Q: The target is a VapC family toxin from a type II toxin-antitoxin system of Propionibacterium freudenreichii.

Its sequence is: MSRDKLRVAADACCFLSIITGKDDAQTCVSLLDGAWDGSFQLVESPAILVEVLPRHPCDGGSGKRQTILAMLESKHIEYVDLTNMTARLAADLSTHYSHIHGMDAVHLATAIKGGADFFVTQNIHDFPMGERVQGVEIVTPETAVERLYGEPELPFD

The starting design, a 94-residue minibinder, is: MSRELRLLQRLFEEIEEDRDIDLEEVFDEFAPFLLDEAEERGYSEEERREIYEELRDFFEEVLDDYEGRDEHDLIRAKRWIAAAIYIAIRRLLR

The predicted pose of the binder on its target:
Amino acid sequence: MSRDKLRVAADACCFLSIITGKDDAQTCVSLLDGAWDGSFQLVESPAILVEVLPRHPCDGGSGKRQTILAMLESKHIEYVDLTNMTARLAADLSTHYSHIHGMDAVHLATAIKGGADFFVTQNIHDFPMGERVQGVEIVTPETAVERLYGEPELPFD
Amino acid sequence: MSRELRLLQRLFEEIEEDRDIDLEEVFDEFAPFLLDEAEERGYSEEERREIYEELRDFFEEVLDDYEGRDEHDLIRAKRWIAAAIYIAIRRLLR
């Protein structure tokens, strides 16, 4: 059985890097761009919205909230429901991997249930980086870009 | 890689090098590109005007959010605003 596209899951920190303007924002935006161009399929838990939307209505105004929703309500993101089975898998992951808890476990379980090839995270201290967990390889955003695009980018214009 | 992303990456490099690029310059670089891209994709003059007005309204709303903030890190604010405009452009083009 052949696949037409790689499937990529990302945890909340990748989106938070864009929203807070961190120095790795450029790398995280290039992952979004590839998904929006259809180069690969982005797979996510709807729980991302809970982690990423501003907690106080005044903290970013409506413009920031609408921008974040435009980023995450894209037709190019496949949302995988958080079912009882996915939650059970997340709990099992937390039992097996002592540093993976809560929403981190939910995101990895979602990646597994969604058939992701890669799970992209910046949380290198808690995840078993470089390992394959039930078919899902855990990578940094930089490694994901290498795997998905295959080369360093040259300076532009 | 999209042409929009290449423009955004150039702006990120300028921001990283601590160049004196202001937020209106960010918009002024993106807006003509959006209109050219929309024309190439067959949008009518009326549709392109509507797209431009939506982008302008969005930019002004984002700019107001920045002015109301207590945030100290100007570099982070510029990156977010540039990314936000990029996201708006990708939403407006099919």

Where is the site?

A: It is a mostly helical surface, including the target's Val29, Asp33, Trp36, Asp37 and Thr67, with neighboring loops. All structures and outcomes here are computed, not measured.

Q: Is the F58A, R76K, Y86F variant a stronger binder than the start?

A: No, it is predicted to be far weaker. Originally, binder Phe58 rests against target Thr67, Arg76 against target Gly21, and Tyr86 against target Val29 and Asp33. Phenylalanine lacks the hydroxyl for Tyr86's hydrogen bond to Asp33, which may matter, but the variant cannot be placed reliably and no substitution is isolated.

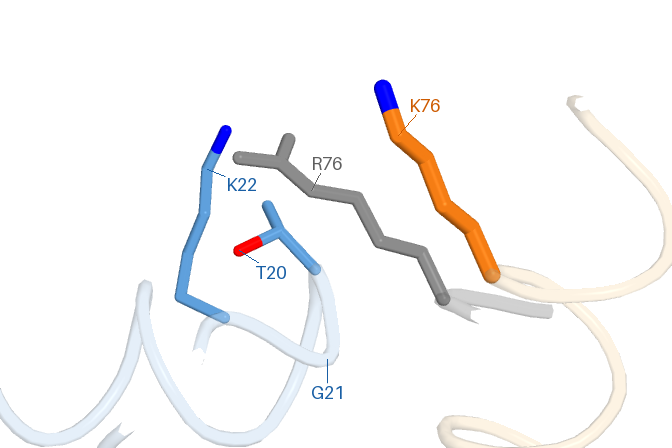
R76K is shown near target Thr20, Gly21 and Lys22, with the old side chain gray, the new one orange and target residues blue. In every panel, a dashed line is a polar contact in that particular model; the description keeps to bonds found in a majority of the models.

Q: Does V62A do anything to binding at all?

A: Yes, it strengthens predicted binding, and this variant becomes the running best. Neither valine nor alanine at this helix 3 position keeps a steady hold on the target, so contacts don't explain the gain.

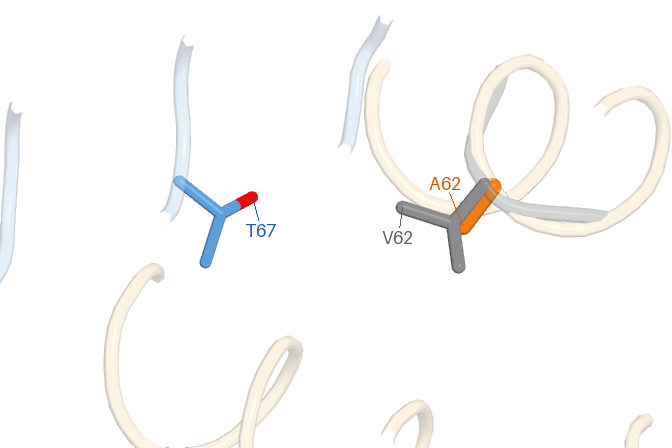
V62A is shown with target Thr67.

Q: Does the A84H, I87K, R94F variant retain less affinity than the running best?

A: Yes, far less is predicted, and its placement is uncertain. Beforehand, binder Ala84 meets target Thr67, Ile87 nestles against target Trp36, Thr67, Ala70 and Met71, and binder Arg94 has no lasting partner. Histidine may crowd the interface, or lysine may put a charge in a largely nonpolar patch.

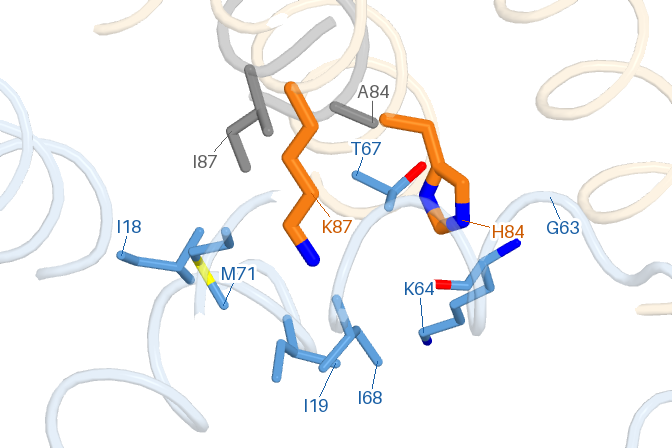
I87K and A84H are overlaid on the earlier pose, near target Ile18, Ile19, Thr67 and Met71.

Q: Would the M1N, A84H variant bind better or worse than the running best?

A: Much worse, by prediction, again without a dependable pose. Binder Met1 only grazes target Asp33 and Asp37, whereas binder Ala84 sits against target Thr67. Both rounds containing A84H suggest there is little room for a ring there, though neither tests it alone.

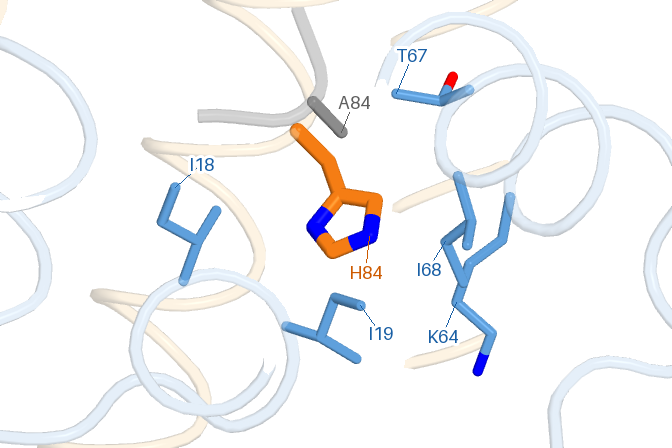
A84H is shown with target Ile18, Ile19, Lys64, Thr67 and Ile68.

Q: Does the L5F, W80A variant bind more tightly than the running best?

A: Yes, modelled binding is tighter, and both substitutions carry forward. Binder Phe5 keeps leucine's contacts with target Val29, Ser30 and Asp33, and its larger ring also reaches Gln26. Binder Ala80 trades tryptophan's broad contact with target Ile18, Ile19, Lys64, Thr67 and Ile68 for Thr20, while binder Met1 picks up target Tyr149. Either substitution could drive the gain, but the tryptophan appears dispensable here.

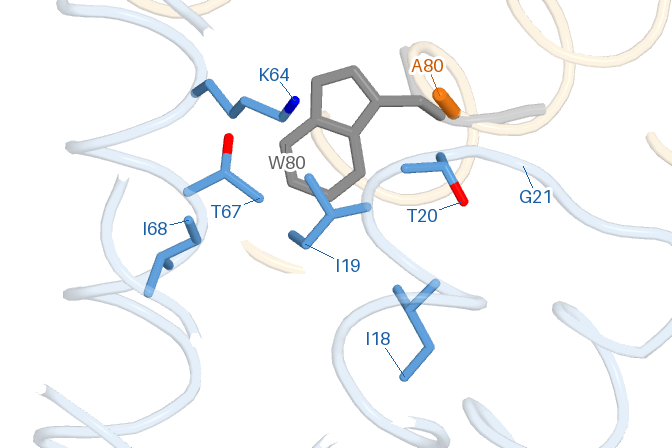
W80A is shown with target residues including Ile18, Ile19, Thr20, Lys64 and Thr67.

Q: Is the R90M variant a stronger binder?

A: No, it is expected to be much weaker. Binder Arg90 forms salt bridges with target Asp33 and Asp37 and leans on Trp36. Uncharged methionine keeps only the Trp36 contact, so lost charge pairing is the likely cause. Binder Ser2 also loses its backbone hydrogen bond to target Asp33, and binder Met1 and Ala80 let go of target Tyr149 and Thr20.

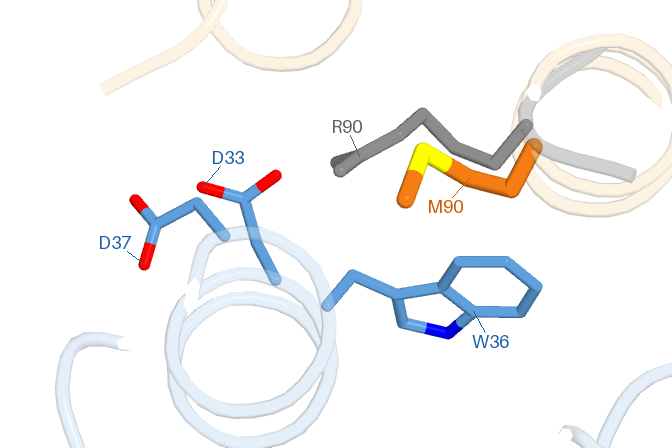
R90M is shown with target Asp33, Trp36 and Asp37.

Q: Do E13R and R94E together do anything to binding?

A: Yes, they strengthen it in the prediction, and both are kept. Binder position 13 has no steady partner either way. Unlike the arginine, binder Glu94 brushes target Lys75 and His76, where a negative charge plausibly suits the lysine. Binder Asp65 and Arg91 also gain hydrogen bonds to the target backbone at Gly63 and Glu73, respectively. The credit belongs to the pair.

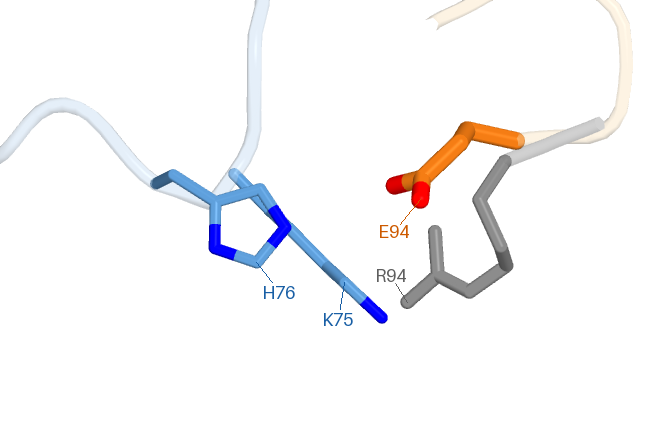
R94E is shown near target Lys75 and His76, with the old binder laid onto the new pose.

Q: Does the F5W, R76Q, R91Q variant retain less affinity than the running best?

A: Yes, its computed affinity is far lower. Binder Trp5 keeps target Val29 and Ser30 but loses Gln26 and Asp33, while binder Gln76 still meets target Gly21. Binder Arg91 spans target Trp36, Ala70 and Ser74 and hydrogen-bonds to the backbone of Ala70 and Glu73; the shorter glutamine merely rests on Ala70. Binder Ser2's backbone bond to target Asp37 also goes. Any of these losses could contribute.

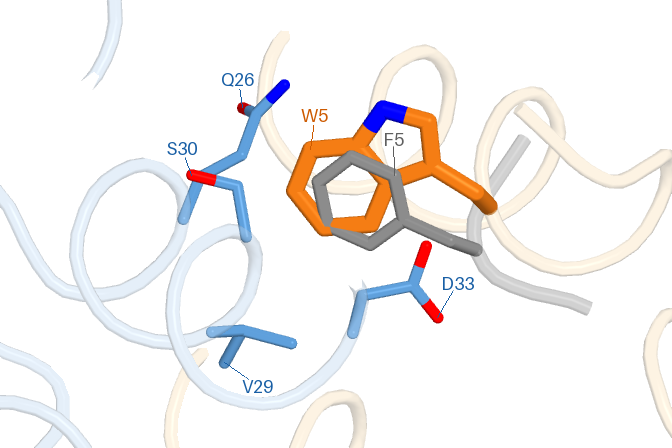
F5W is shown with target Gln26, Val29, Ser30 and Asp33.

Q: Would the F12I, F58V, A62L variant bind better or worse than the running best?

A: Better, by prediction, so all three carry forward. Binder Ile12 keeps target Gln26 but drops Ala25, and binder Val58 only skims target Gln66, where phenylalanine covers Gln66 and Thr67. Binder Leu62 settles against target Gly63, which alanine hardly reaches. Binder Arg79 gains a bond to the target's Lys22 backbone, while binder Ala80 and Arg91 release target Thr20 and Glu73. Redistributing nonpolar bulk may improve the fit, but these mixed changes don't establish that.

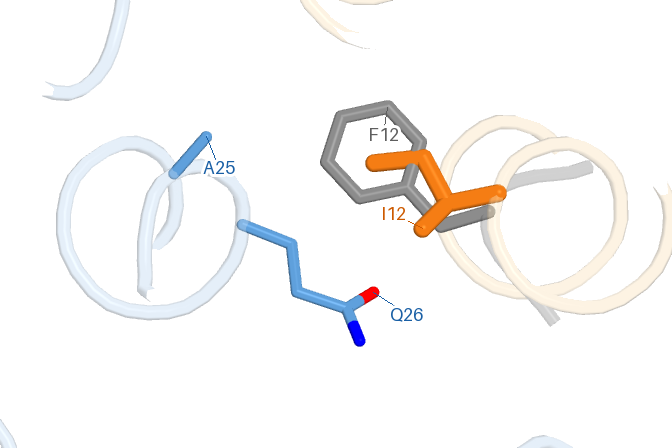
F12I is shown with target Ala25 and Gln26.

Q: Does the R6M, E61D variant bind more tightly than the running best?

A: No, predicted binding is essentially unchanged, and neither is kept. Binder position 6 has no steady contact before or after. Binder Asp61 preserves glutamate's hydrogen bond to target Gln66 and adds Ser62, and binder Glu94 bonds to target His76. Extra hydrogen bonds need not help, perhaps because water competes for them.

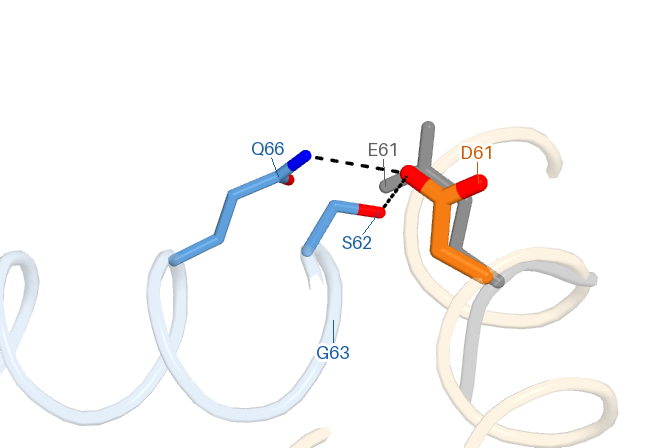
E61D is shown with target Ser62, Gly63 and Gln66.

Q: Is the Y86N variant a stronger binder?

A: No, it is modelled as far weaker. Binder Tyr86 lies across target Val29, Asp33 and Trp36 and hydrogen-bonds to Asp33, whereas asparagine scarcely reaches Val29. The binder shifts, losing its Ser2 backbone bond and Arg90 salt bridge to target Asp37, and its Ile87 contact with target Ala70. The tyrosine seems to anchor the pose.

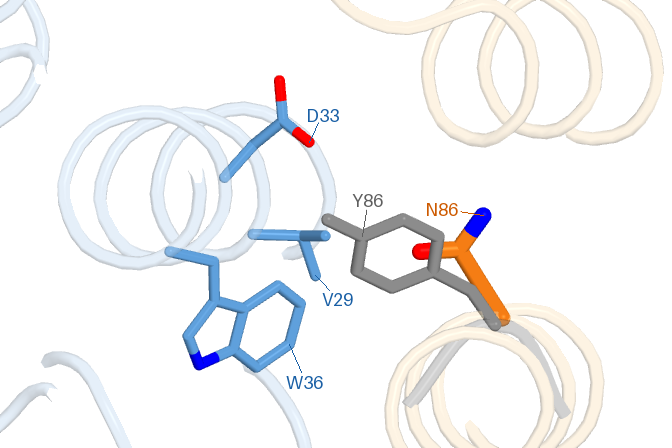
Y86N is shown with target Val29, Asp33 and Trp36.

Q: Does R90M do anything to binding in the current running best?

A: Yes, it greatly weakens predicted binding again. This time no trustworthy pose emerges, but methionine cannot replace arginine's salt bridges to target Asp33 and Asp37, which supports the earlier inference.

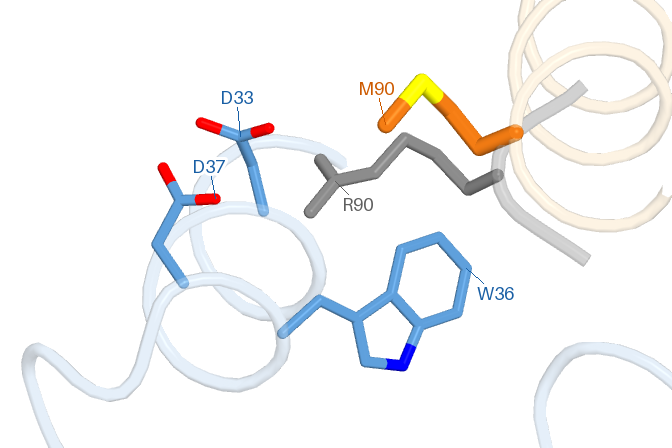
R90M is overlaid on the earlier pose, beside target Asp33, Trp36 and Asp37.

Q: Does the D65N variant retain less affinity than the running best?

A: No, it is predicted to retain about the same, and Asp65 stays. That aspartate contacts target Gly61 and Lys64 and bonds to the backbone of Gly63 and Lys64; asparagine instead lies against Gly60 and Gly61. Binder Ala80 regains target Thr20, while binder Tyr66 loses target Lys64. The charge appears unnecessary.

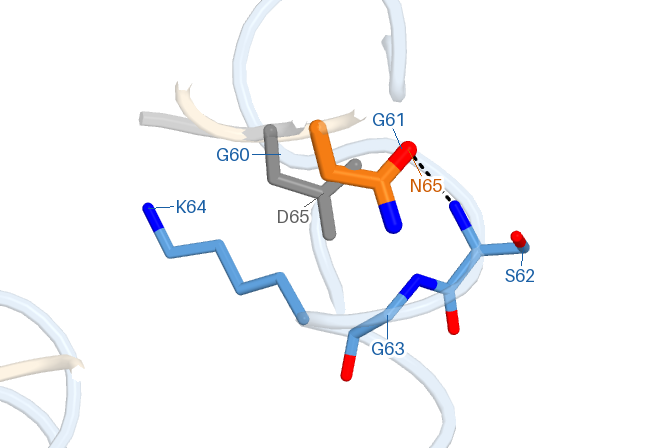
D65N is shown with target Gly60 through Lys64.

Q: Would the E16D, E61D variant bind better or worse than the running best?

A: Neither; computed binding is about the same, so the running best stands. Binder position 16 has no regular partner in either form. Binder Asp61 now only brushes target Ser62, Gly63 and Gln66, without glutamate's hydrogen bond, and binder Arg79 loses its bond to target Lys22. These bonds seem to contribute little.

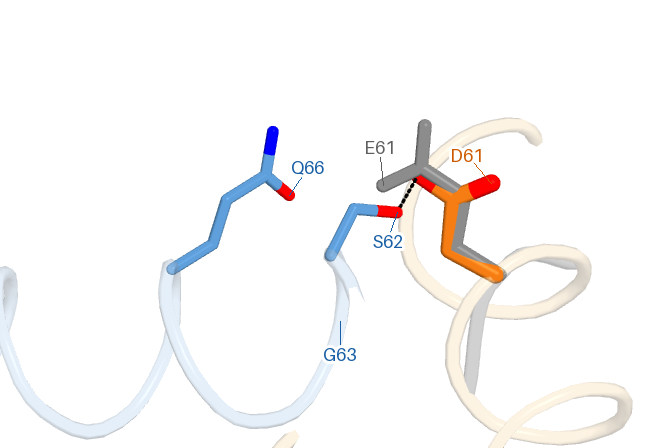
E61D is shown beside target Ser62, Gly63 and Gln66.

Q: Does the A83S variant bind more tightly than the running best?

A: No, expected binding is essentially unchanged, and Ala83 remains. The alanine lightly touches target Ile18 and Val29; serine does likewise and also grazes Ala25. Both are small, which probably explains the tolerance.

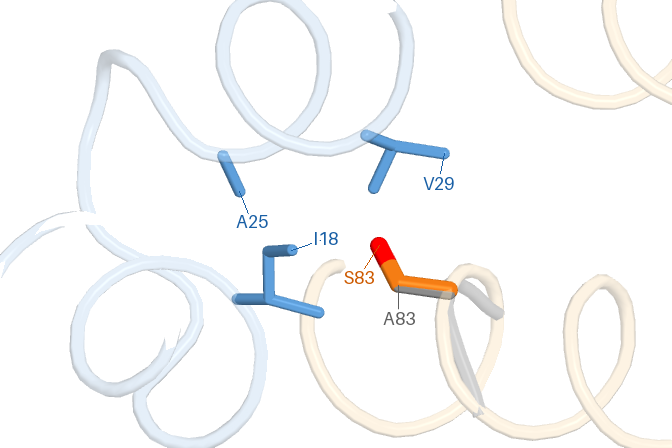
A83S is shown with target Ile18, Ala25 and Val29.

Q: Which design is best overall?

A: The one carrying L5F, F12I, E13R, F58V, V62L, W80A and R94E. It is predicted to bind far better than the start, with a confidently modelled interface.

Its sequence is: MSREFRLLQRLIREIEEDRDIDLEEVFDEFAPFLLDEAEERGYSEEERREIYEELRDVFEELLDDYEGRDEHDLIRAKRAIAAAIYIAIRRLLE

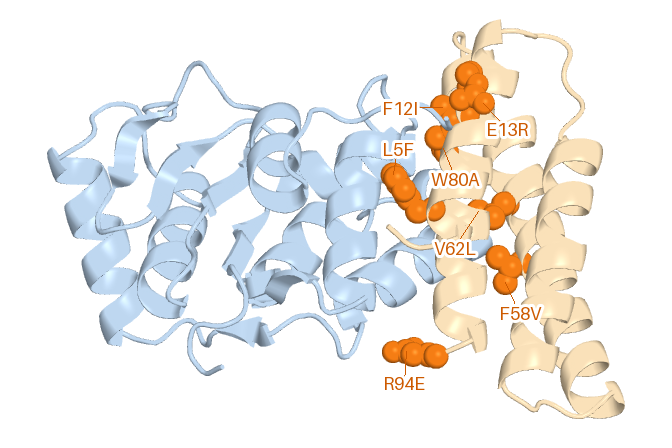
The final complex shows the target in pale blue and the binder in pale orange, with side chains that differ from the start as orange spheres.

Q: What does this target want from a binder?

A: The predictions most clearly favor two residues on binder helix 4: arginine at 90, pairing with target Asp33 and Asp37, and tyrosine at 86, offering a ring and hydroxyl to target Val29, Asp33 and Trp36. Less certainly, since the substitutions come in groups, they favor a binder with small Ala84, nonpolar Ile87, long Arg91, acidic Glu94 and aromatic Phe5, plus aliphatic side chains at 12, 58 and 62. Binder position 80 needs no large ring, and 61, 65 and 83 tolerate conservative changes. The predictions argue against removing the charge at 90 or the ring at 86, and more tentatively against bulk at 84 or charge at 87.